# Designing a nanobody against a bacterial receiver domain

The target is a response regulator receiver domain-containing protein from Paracoccaceae. The surface the binder covers is mixed. Leu43, Ala72, Pro76 and Leu118 offer greasy patches, Asp45, Asp48, Asp74 and Asp122 bring negative charge, and the loop around Gly125 to Ala128 exposes backbone. No binder described here has been made or tested; the structures and binding effects alike are computed predictions.

Target sequence: MSRLILIVEDEILVGLDLSEALHEAGFRTRLARDMFSALRIALEDTVDLATMDVNLAHDTDGVETAIRLRQAHDVPSVFVSASLDGKTRERAQASGPVGFLDKPVATQQLVGVVTRYLAQADAAGPRA

The binder is a nanobody, numbered sequentially along its chain. In the starting model, CDR3 supplies most of the contacts: Arg98 and Asn106 both reach the target's Asp48, while Pro103 and Pro104 sit against its C-terminal segment. CDR1 and CDR2 cover the neighbouring surface around Leu43, Ala72 and His73.

Starting binder sequence: EVQLVESGGGLVQAGGSLRLSCAASGSISNIAISRWYRQAPGKQRELVASIFRGGYAIYVDSVKGRFTISRDNAENTLYLQMNSLKPEDTAVYYCWDRVGGGPPRNYWGQGTQVTVSS

The two are predicted to dock like this:
Amino acid sequence: MSRLILIVEDEILVGLDLSEALHEAGFRTRLARDMFSALRIALEDTVDLATMDVNLAHDTDGVETAIRLRQAHDVPSVFVSASLDGKTRERAQASGPVGFLDKPVATQQLVGVVTRYLAQADAAGPRA
Amino acid sequence: EVQLVESGGGLVQAGGSLRLSCAASGSISNIAISRWYRQAPGKQRELVASIFRGGYAIYVDSVKGRFTISRDNAENTLYLQMNSLKPEDTAVYYCWDRVGGGPPRNYWGQGTQVTVSS
């Protein structure tokens, strides 16, 4: 079963660009433009990881979205932001972030972070 | 290697009931979410019900009031009680567990056939 990546991004062309890159790497993708859609998708489907734009449309807080995804669905997030300051990083810690990437993000960099993180689960297996 | 194994499927008349079980063959701890999915011939697999650690459960509209998801933590077994079955409930039913504590680990069962005849 291929992994499902939830792209939380309010700019449609950016979201489609990320979707294409992740699909080419063998992932399934779903796009959400706000917190409500992100949480609904995570309820309906088996989301393994989210890419999270810190600033979403309609004053939606991407950090809060990531926290809700972790708490309610055990979905980790990779944050993508035009400017990542220390306060934003500190708030995001409650979501257990996978990583932080600056916009404009190189799509291969994002694919690499996602792939490496999820591969840890495939390699680790239960030991105890 | 841990495996999830479904049982309890079969042929049943419309209006009847079935209880599906999903057991792990080995040790799985820290299950955060368990779900039942189903797939009818020629259709995409769809969510039926989810149960979270702590017992909170969510159902899709088409099964609300008829199906009940539950988990026995002592036996590490997931259940789906299906009542008032309809022919449209005919599908292969799959269990799914998500283990928390790091990168997500998902376990799938191999499926059990449920056939509801009129």

## 1. I58F/Y107E

I58F/Y107E is assessed against the starting design, the first incumbent; the binder is predicted to underperform it by a wide margin. In CDR2, the incumbent's Ile58 packs against the target's Leu43, whereas Tyr107, late in CDR3, has no steady contact. Neither replacement is placed confidently. Phenylalanine may be too bulky beside Leu43, but the added negative charge at 107 could equally matter. The incumbent stays.

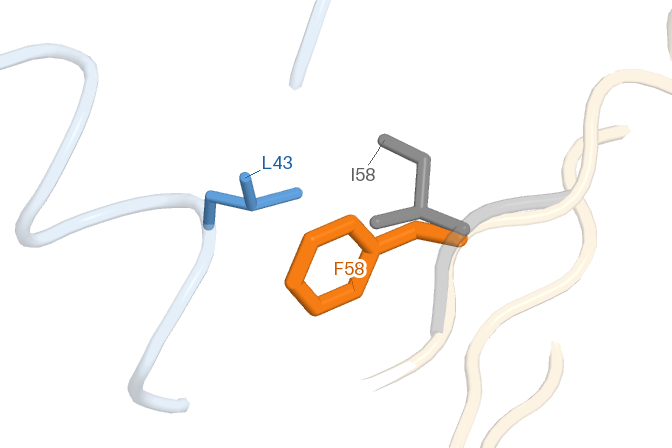
Close-up of I58F near the target's Leu43, laid onto the earlier pose, with the old side chain gray, the new one orange and the target blue. Each close-up shows one of several predicted models, with close polar atoms joined by dashes; the discussion ignores those that don't recur across predictions.

## 2. G100R/P103G

According to the prediction, G100R/P103G makes the binder far worse at holding the target. Both positions lie in CDR3. Gly100 only grazes the target's Asp74, but Pro103 packs on Tyr117, Gln120 and Ala121. Glycine has no side chain with which to keep that packing, a likely part of the loss, though the pair cannot apportion blame. Neither mutation is kept.

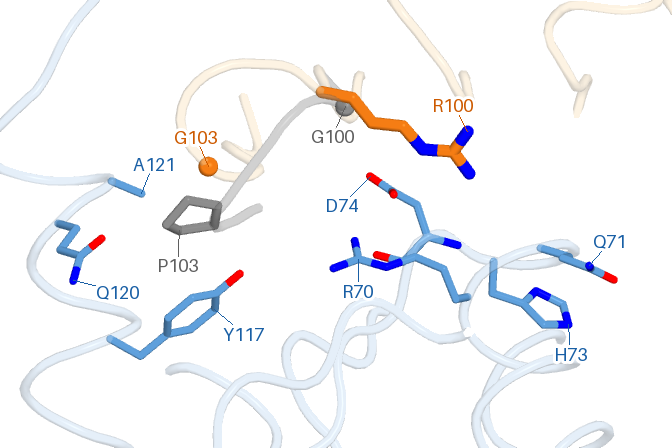
Close-up of G100R/P103G, laid onto the earlier pose, with target residues including Asp74, Tyr117, Gln120 and Ala121.

## 3. N106S/Y107F

Once the N106S/Y107F variant is considered, binding to the target is expected to decrease relative to the incumbent, plainly but not drastically. Asn106, in CDR3, hydrogen-bonds to the target's Asp48; Tyr107 beside it makes no steady contact. The model gives no reliable placement for Ser106 or Phe107. Serine is shorter than asparagine and may not reach Asp48 as well, but Y107F is not separately tested. The starting design remains the incumbent.

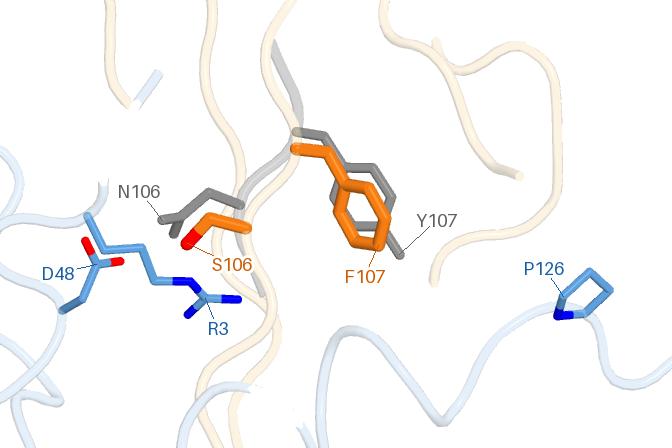
Close-up of N106S/Y107F with the target's Arg3, Asp48 and Pro126.

## 4. P103G

The P103G variant is set against the incumbent, and its predicted binding to the target is found to be far inferior. Here the mutation stands alone, so the drop belongs to position 103. Proline's packing on the target's Tyr117, Gln120 and Ala121 gives way to a glycine that the model cannot place with confidence. The simplest inference is that the nonpolar ring is missed. Pro103 is retained.

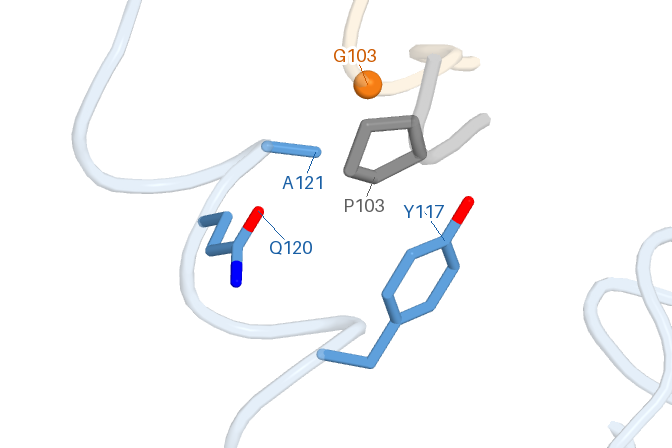
Close-up of P103G, laid onto the earlier pose, with the target's Tyr117, Gln120 and Ala121.

## 5. R105N

For the R105N variant, binding to the target probably deteriorates, and the predicted loss is large. Arg105, near the end of CDR3, packs on the target's Ala121. Asparagine is shorter and uncharged, and its position is uncertain in the model. Lost reach is a plausible reason, although one contact with an alanine hardly accounts for so large an effect. Arg105 stays.

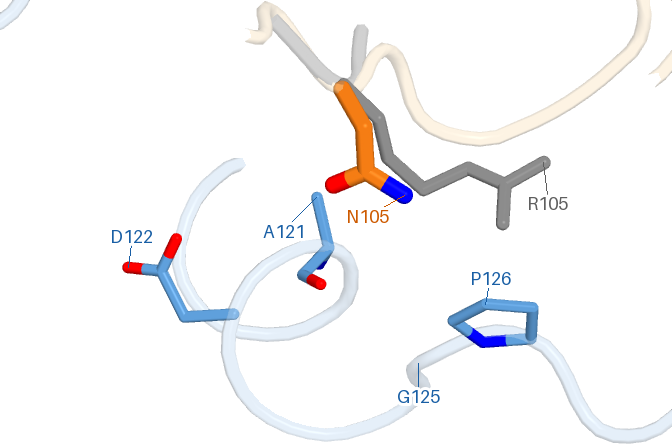
Close-up of R105N, laid onto the earlier pose, with the target's Ala121, Asp122, Gly125 and Pro126.

## 6. F52H/I58V

According to the structural model, F52H/I58V greatly increases binding to the target. Both mutations are in CDR2. Phe52 packs on the target's Ala72; His52 instead hydrogen-bonds to the backbone of Gln71. Val58 touches Leu43 only lightly, where Ile58 packed on it. Elsewhere, the unchanged Arg105 gains a hydrogen bond to the backbone of Gly125. A polar ring at 52 plausibly helps by adding that hydrogen bond, but the two mutations are not separated. Both carry forward in the new incumbent.

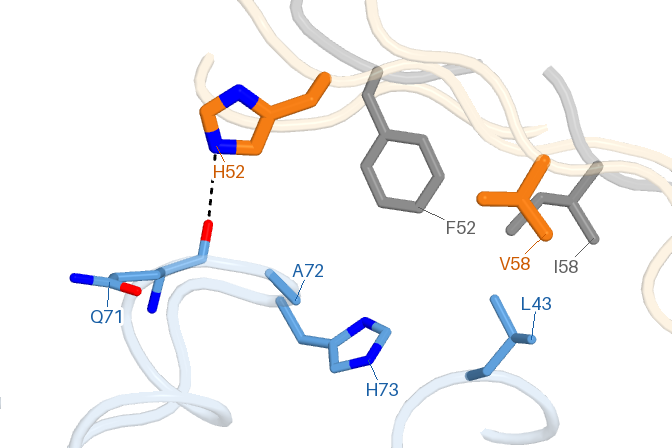
Close-up of F52H/I58V with the target's Leu43, Gln71, Ala72 and His73.

## 7. R98H

R98H is assessed against the new incumbent; the binder is predicted to underperform it badly. Arg98, in CDR3, forms a salt bridge with the target's Asp48, hydrogen-bonds to the backbone of Val47, His73 and Asp74, and packs on Asp74. Histidine is smaller and much less reliably charged, so it probably cannot replace this whole set, and the model does not settle on a position for it. Arg98 is kept.

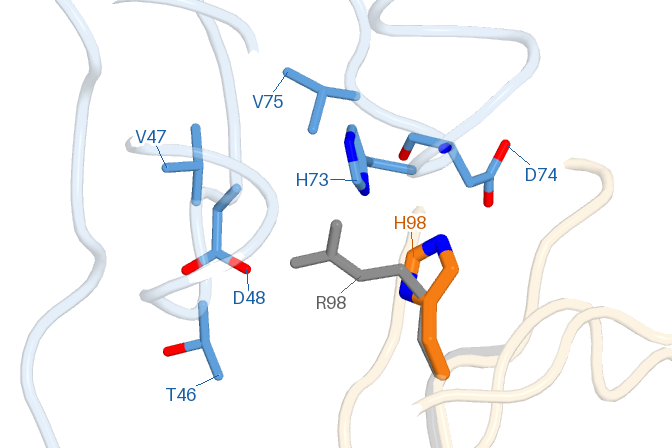
Close-up of R98H, laid onto the earlier pose, with target residues including Val47, Asp48, His73 and Asp74.

## 8. R98Q/V99I

According to the prediction, R98Q/V99I makes the binder far worse at holding the target. Glutamine at 98 can still hydrogen-bond, but it has no positive charge to pair with the target's Asp48. That is a likely contributor. Val99 only brushes Asp74, and the effect of enlarging it to isoleucine is not isolated. Neither new side chain has a dependable pose, and both mutations are dropped.

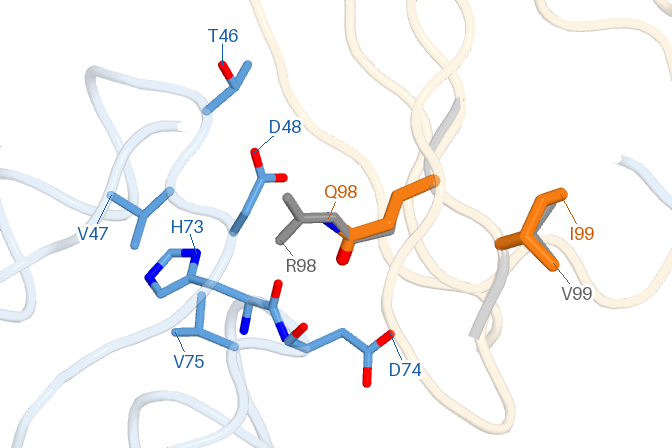
Close-up of R98Q/V99I, laid onto the earlier pose, with target residues including Val47, Asp48, His73 and Asp74.

## 9. S50G/G100Q

Once the S50G/G100Q variant is considered, binding to the target is expected to decrease sharply relative to the incumbent. Yet the contacts at stake are slight: Ser50, in CDR2, grazes the target's Leu43, and Gly100, in CDR3, grazes Asp74. The replacements are modelled without confidence. These contacts do not explain the size of the fall, nor show which mutation causes it. The incumbent is unchanged.

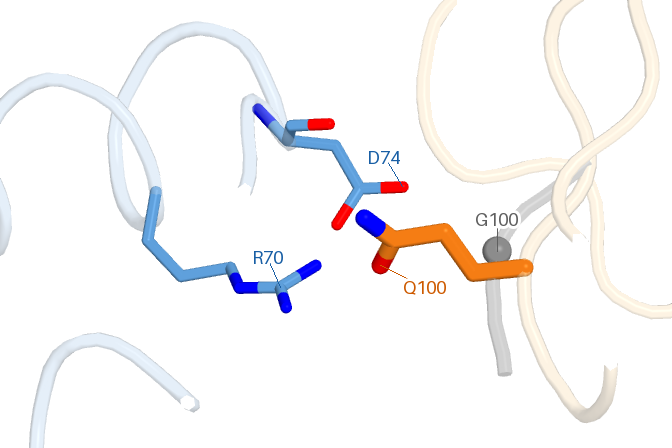
Close-up of G100Q, laid onto the earlier pose, with the target's Arg70 and Asp74.

## 10. G100Y/R105M

The G100Y/R105M variant is set against the incumbent, and its predicted binding to the target is found to be far inferior. Arg105 now packs on the target's Ala121, Gly125 and Pro126 and hydrogen-bonds to the backbone of Gly125. Methionine could still pack but cannot make that hydrogen bond, which may explain part of the loss. Tyr100 replaces a glycine that barely meets Asp74, and its share is unknown. Neither mutation advances.

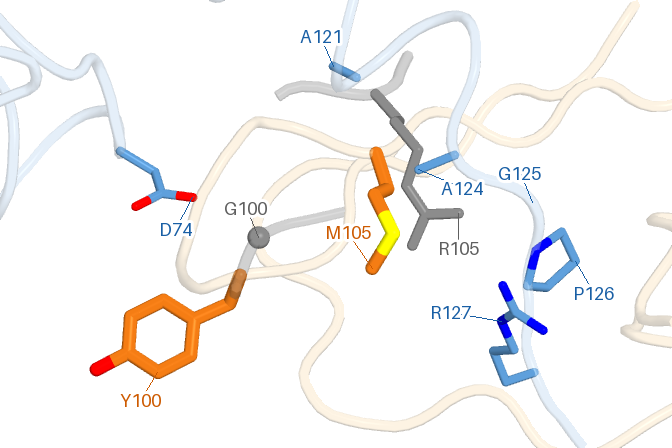
Close-up of G100Y/R105M with target residues including Asp74, Ala121, Gly125 and Pro126.

## 11. I33K/N106S

For the I33K/N106S variant, binding to the target probably deteriorates, again by a large predicted margin. Ile33, in CDR1, packs on the target's His73, while Asn106 hydrogen-bonds to Asp48. Lysine puts a charge where a nonpolar side chain was packed, a plausible cost; serine again puts the Asp48 contact at risk. The model leaves both placements unresolved, and the incumbent keeps Ile33 and Asn106.

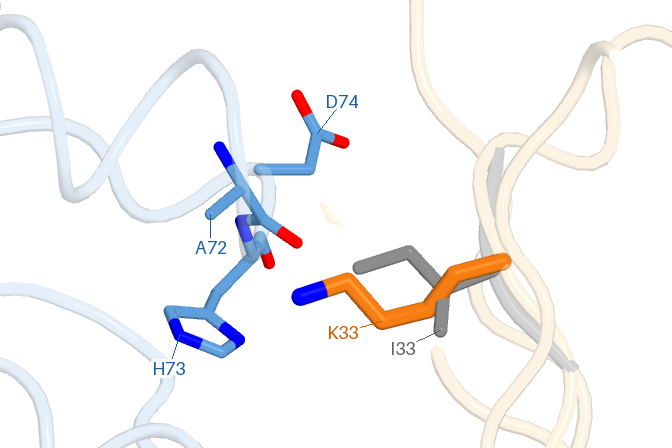
Close-up of I33K, laid onto the earlier pose, with the target's Ala72, His73 and Asp74.

## 12. V99Y/P103L

According to the structural model, V99Y/P103L greatly decreases binding to the target. Leucine is nonpolar like the proline it replaces, which packs on the target's Tyr117, Gln120 and Ala121. Greasiness alone may therefore not be enough at 103, but the much larger Tyr99, replacing a valine that skims Asp74, clouds that reading. Neither side chain is confidently positioned. Val99 and Pro103 remain.

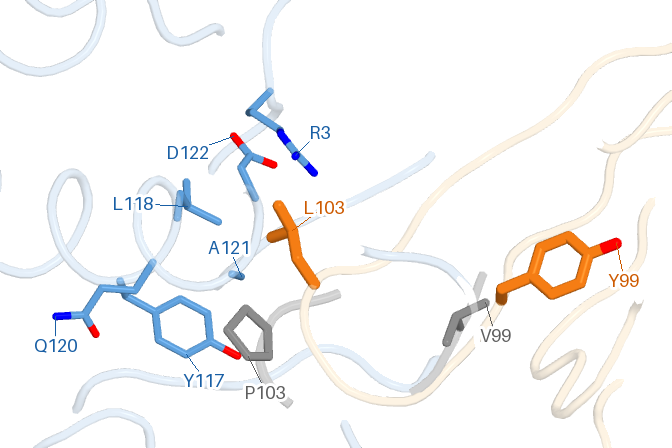
Close-up of V99Y/P103L with target residues including Tyr117, Leu118, Gln120 and Ala121.

## 13. G100R/G102D

G100R/G102D is assessed against the incumbent; the binder is predicted to outperform it clearly. Arg100 touches the target's Asp74 as lightly as Gly100 did. Asp102 changes more, turning a faint touch on Tyr117 into packing and a hydrogen bond. Pro104 shifts too: it gains packing on Asp74 but loses a backbone hydrogen bond to Arg3 and packing on Asp48 and Leu118. The new polar contact with Tyr117 is a reasonable explanation, though the mutations arrive together. Both join the incumbent.

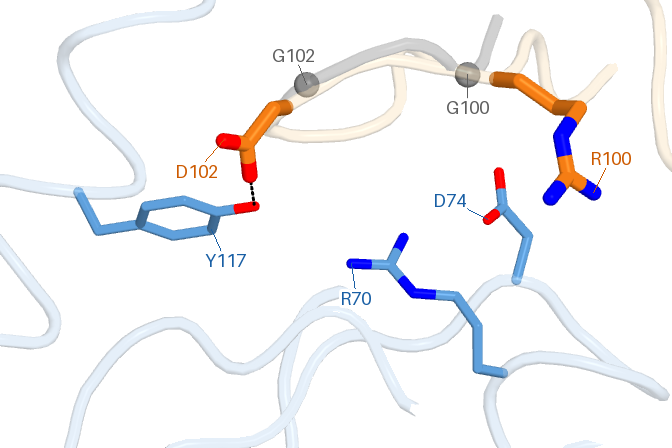
Close-up of G100R/G102D with the target's Arg70, Asp74 and Tyr117.

## 14. R100K/Y107H

According to the prediction, R100K/Y107H makes the binder no better or worse at holding the target. Lys100 keeps the positive charge and the same light touch on the target's Asp74, which fits the level result. His107 loses Tyr107's faint contact with Arg127, while the binder's Glu1 gains packing on Pro126. With no predicted advantage, the variant is set aside, leaving Arg100 and Tyr107 in place.

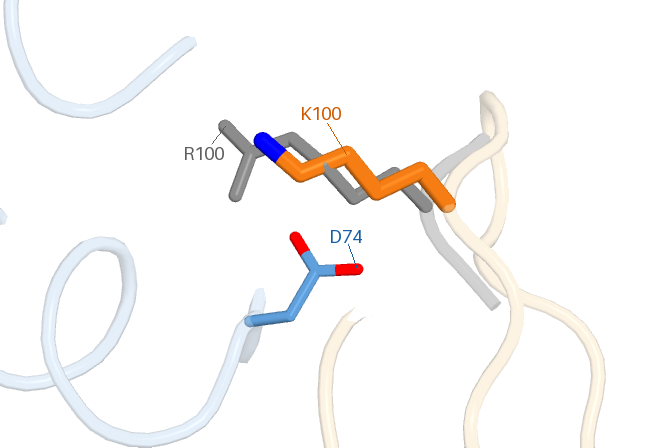
Close-up of R100K with the target's Asp74.

## 15. R98S/V99I

Once the R98S/V99I variant is considered, binding to the target is expected to decrease greatly relative to the incumbent. Serine is short and neutral, so it cannot form Arg98's salt bridge with the target's Asp48 and is unlikely to span its other contacts at Val47, His73 and Asp74. V99I may contribute as well. Both residues are modelled with little certainty, and the incumbent stands.

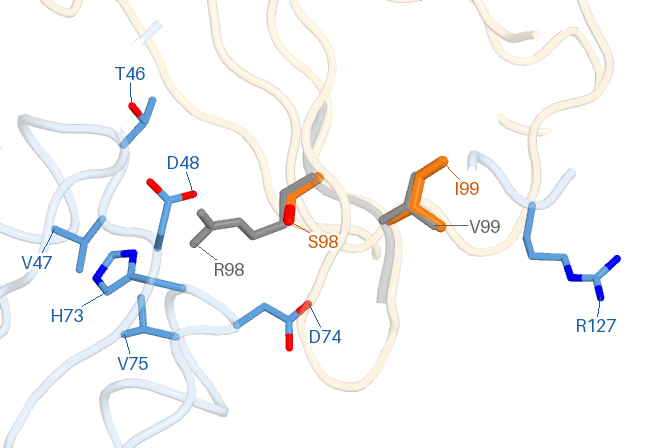
Close-up of R98S/V99I, laid onto the earlier pose, with target residues including Val47, Asp48, His73 and Asp74.

## 16. P104R

The P104R variant is set against the incumbent, and its predicted binding to the target is found to be far inferior. Pro104, in CDR3, packs on the target's Asp74 and Pro76. Arginine is much larger and charged, and probably does not fit the space that the compact proline fills; the model offers no trustworthy placement. As a single mutation, this ties the loss to position 104. Pro104 stays.

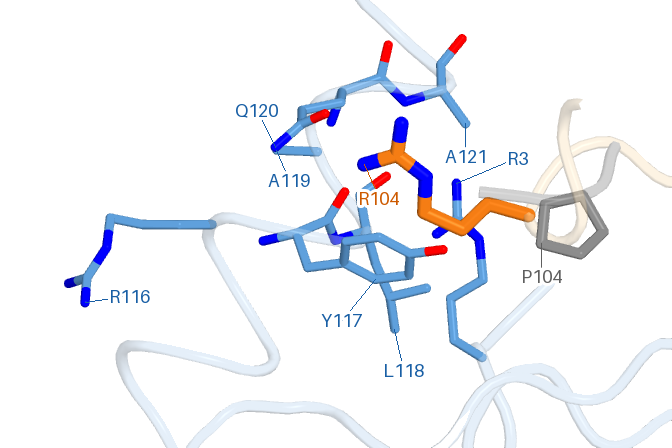
Close-up of P104R, laid onto the earlier pose, with target residues including Tyr117, Leu118 and Gln120.

## 17. G101Y

For the G101Y variant, binding to the target probably improves, by a clear predicted margin. Gly101, in CDR3, barely meets the target's Arg70 and Asp74. Tyr101 packs on Asp122, Gly125 and Pro126, and its backbone hydrogen-bonds to Arg127. Asn30, in CDR1, also gains packing on Pro126 and a hydrogen bond to Arg127's backbone, and Arg100 gains a backbone-to-backbone hydrogen bond with Arg127. Pro103 loses its packing on Ala121. The large aromatic side chain plausibly supplies surface that glycine lacks. G101Y is carried forward.

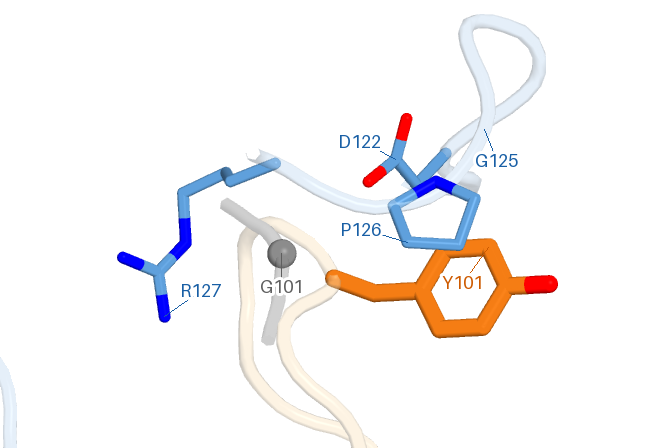
Close-up of G101Y with the target's Asp122, Gly125, Pro126 and Arg127.

## The final design

The G101Y variant is the overall best, and its predicted binding is far better than the starting design's. It carries F52H, I58V, G100R, G101Y and G102D, and its interface is modelled with confidence.

Final binder sequence: EVQLVESGGGLVQAGGSLRLSCAASGSISNIAISRWYRQAPGKQRELVASIHRGGYAVYVDSVKGRFTISRDNAENTLYLQMNSLKPEDTAVYYCWDRVRYDPPRNYWGQGTQVTVSS

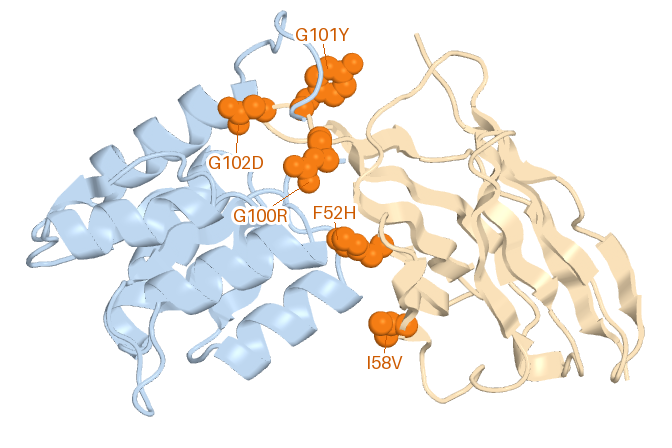
The whole final complex, with the target pale blue, the binder pale orange and the side chains that differ from the start shown as orange spheres.

## What this target wants from a binder

The predictions favor a CDR3 that combines one firmly held charge with compact, nonpolar packing. Position 98 wants arginine, to pair with the target's Asp48 and reach nearby backbone; histidine, glutamine and serine all fare far worse, although the last two come with V99I. Asn106 also serves Asp48, and serine there appears only in losing pairs.

Positions 103 and 104 favor proline. Glycine at 103 and arginine at 104 are each costly alone, while leucine at 103 is tested only beside V99Y. Arginine also looks preferable at 105, where asparagine fails by itself and methionine fails in a pair.

The glycines at 101 and 102 leave room for gains. Tyrosine at 101 helps on its own by covering the loop around Gly125 and Pro126. Aspartate at 102 meets Tyr117, but its benefit is not separated from that of Arg100, where lysine appears to serve equally well.

In CDR2, histidine at 52 and valine at 58 are favored as a pair, while phenylalanine at 58 is doubtful. In CDR1, a nonpolar residue at 33 suits His73, with the case against lysine still tentative. Above all, the predictions advise against giving up Arg98's charge or disturbing the two prolines.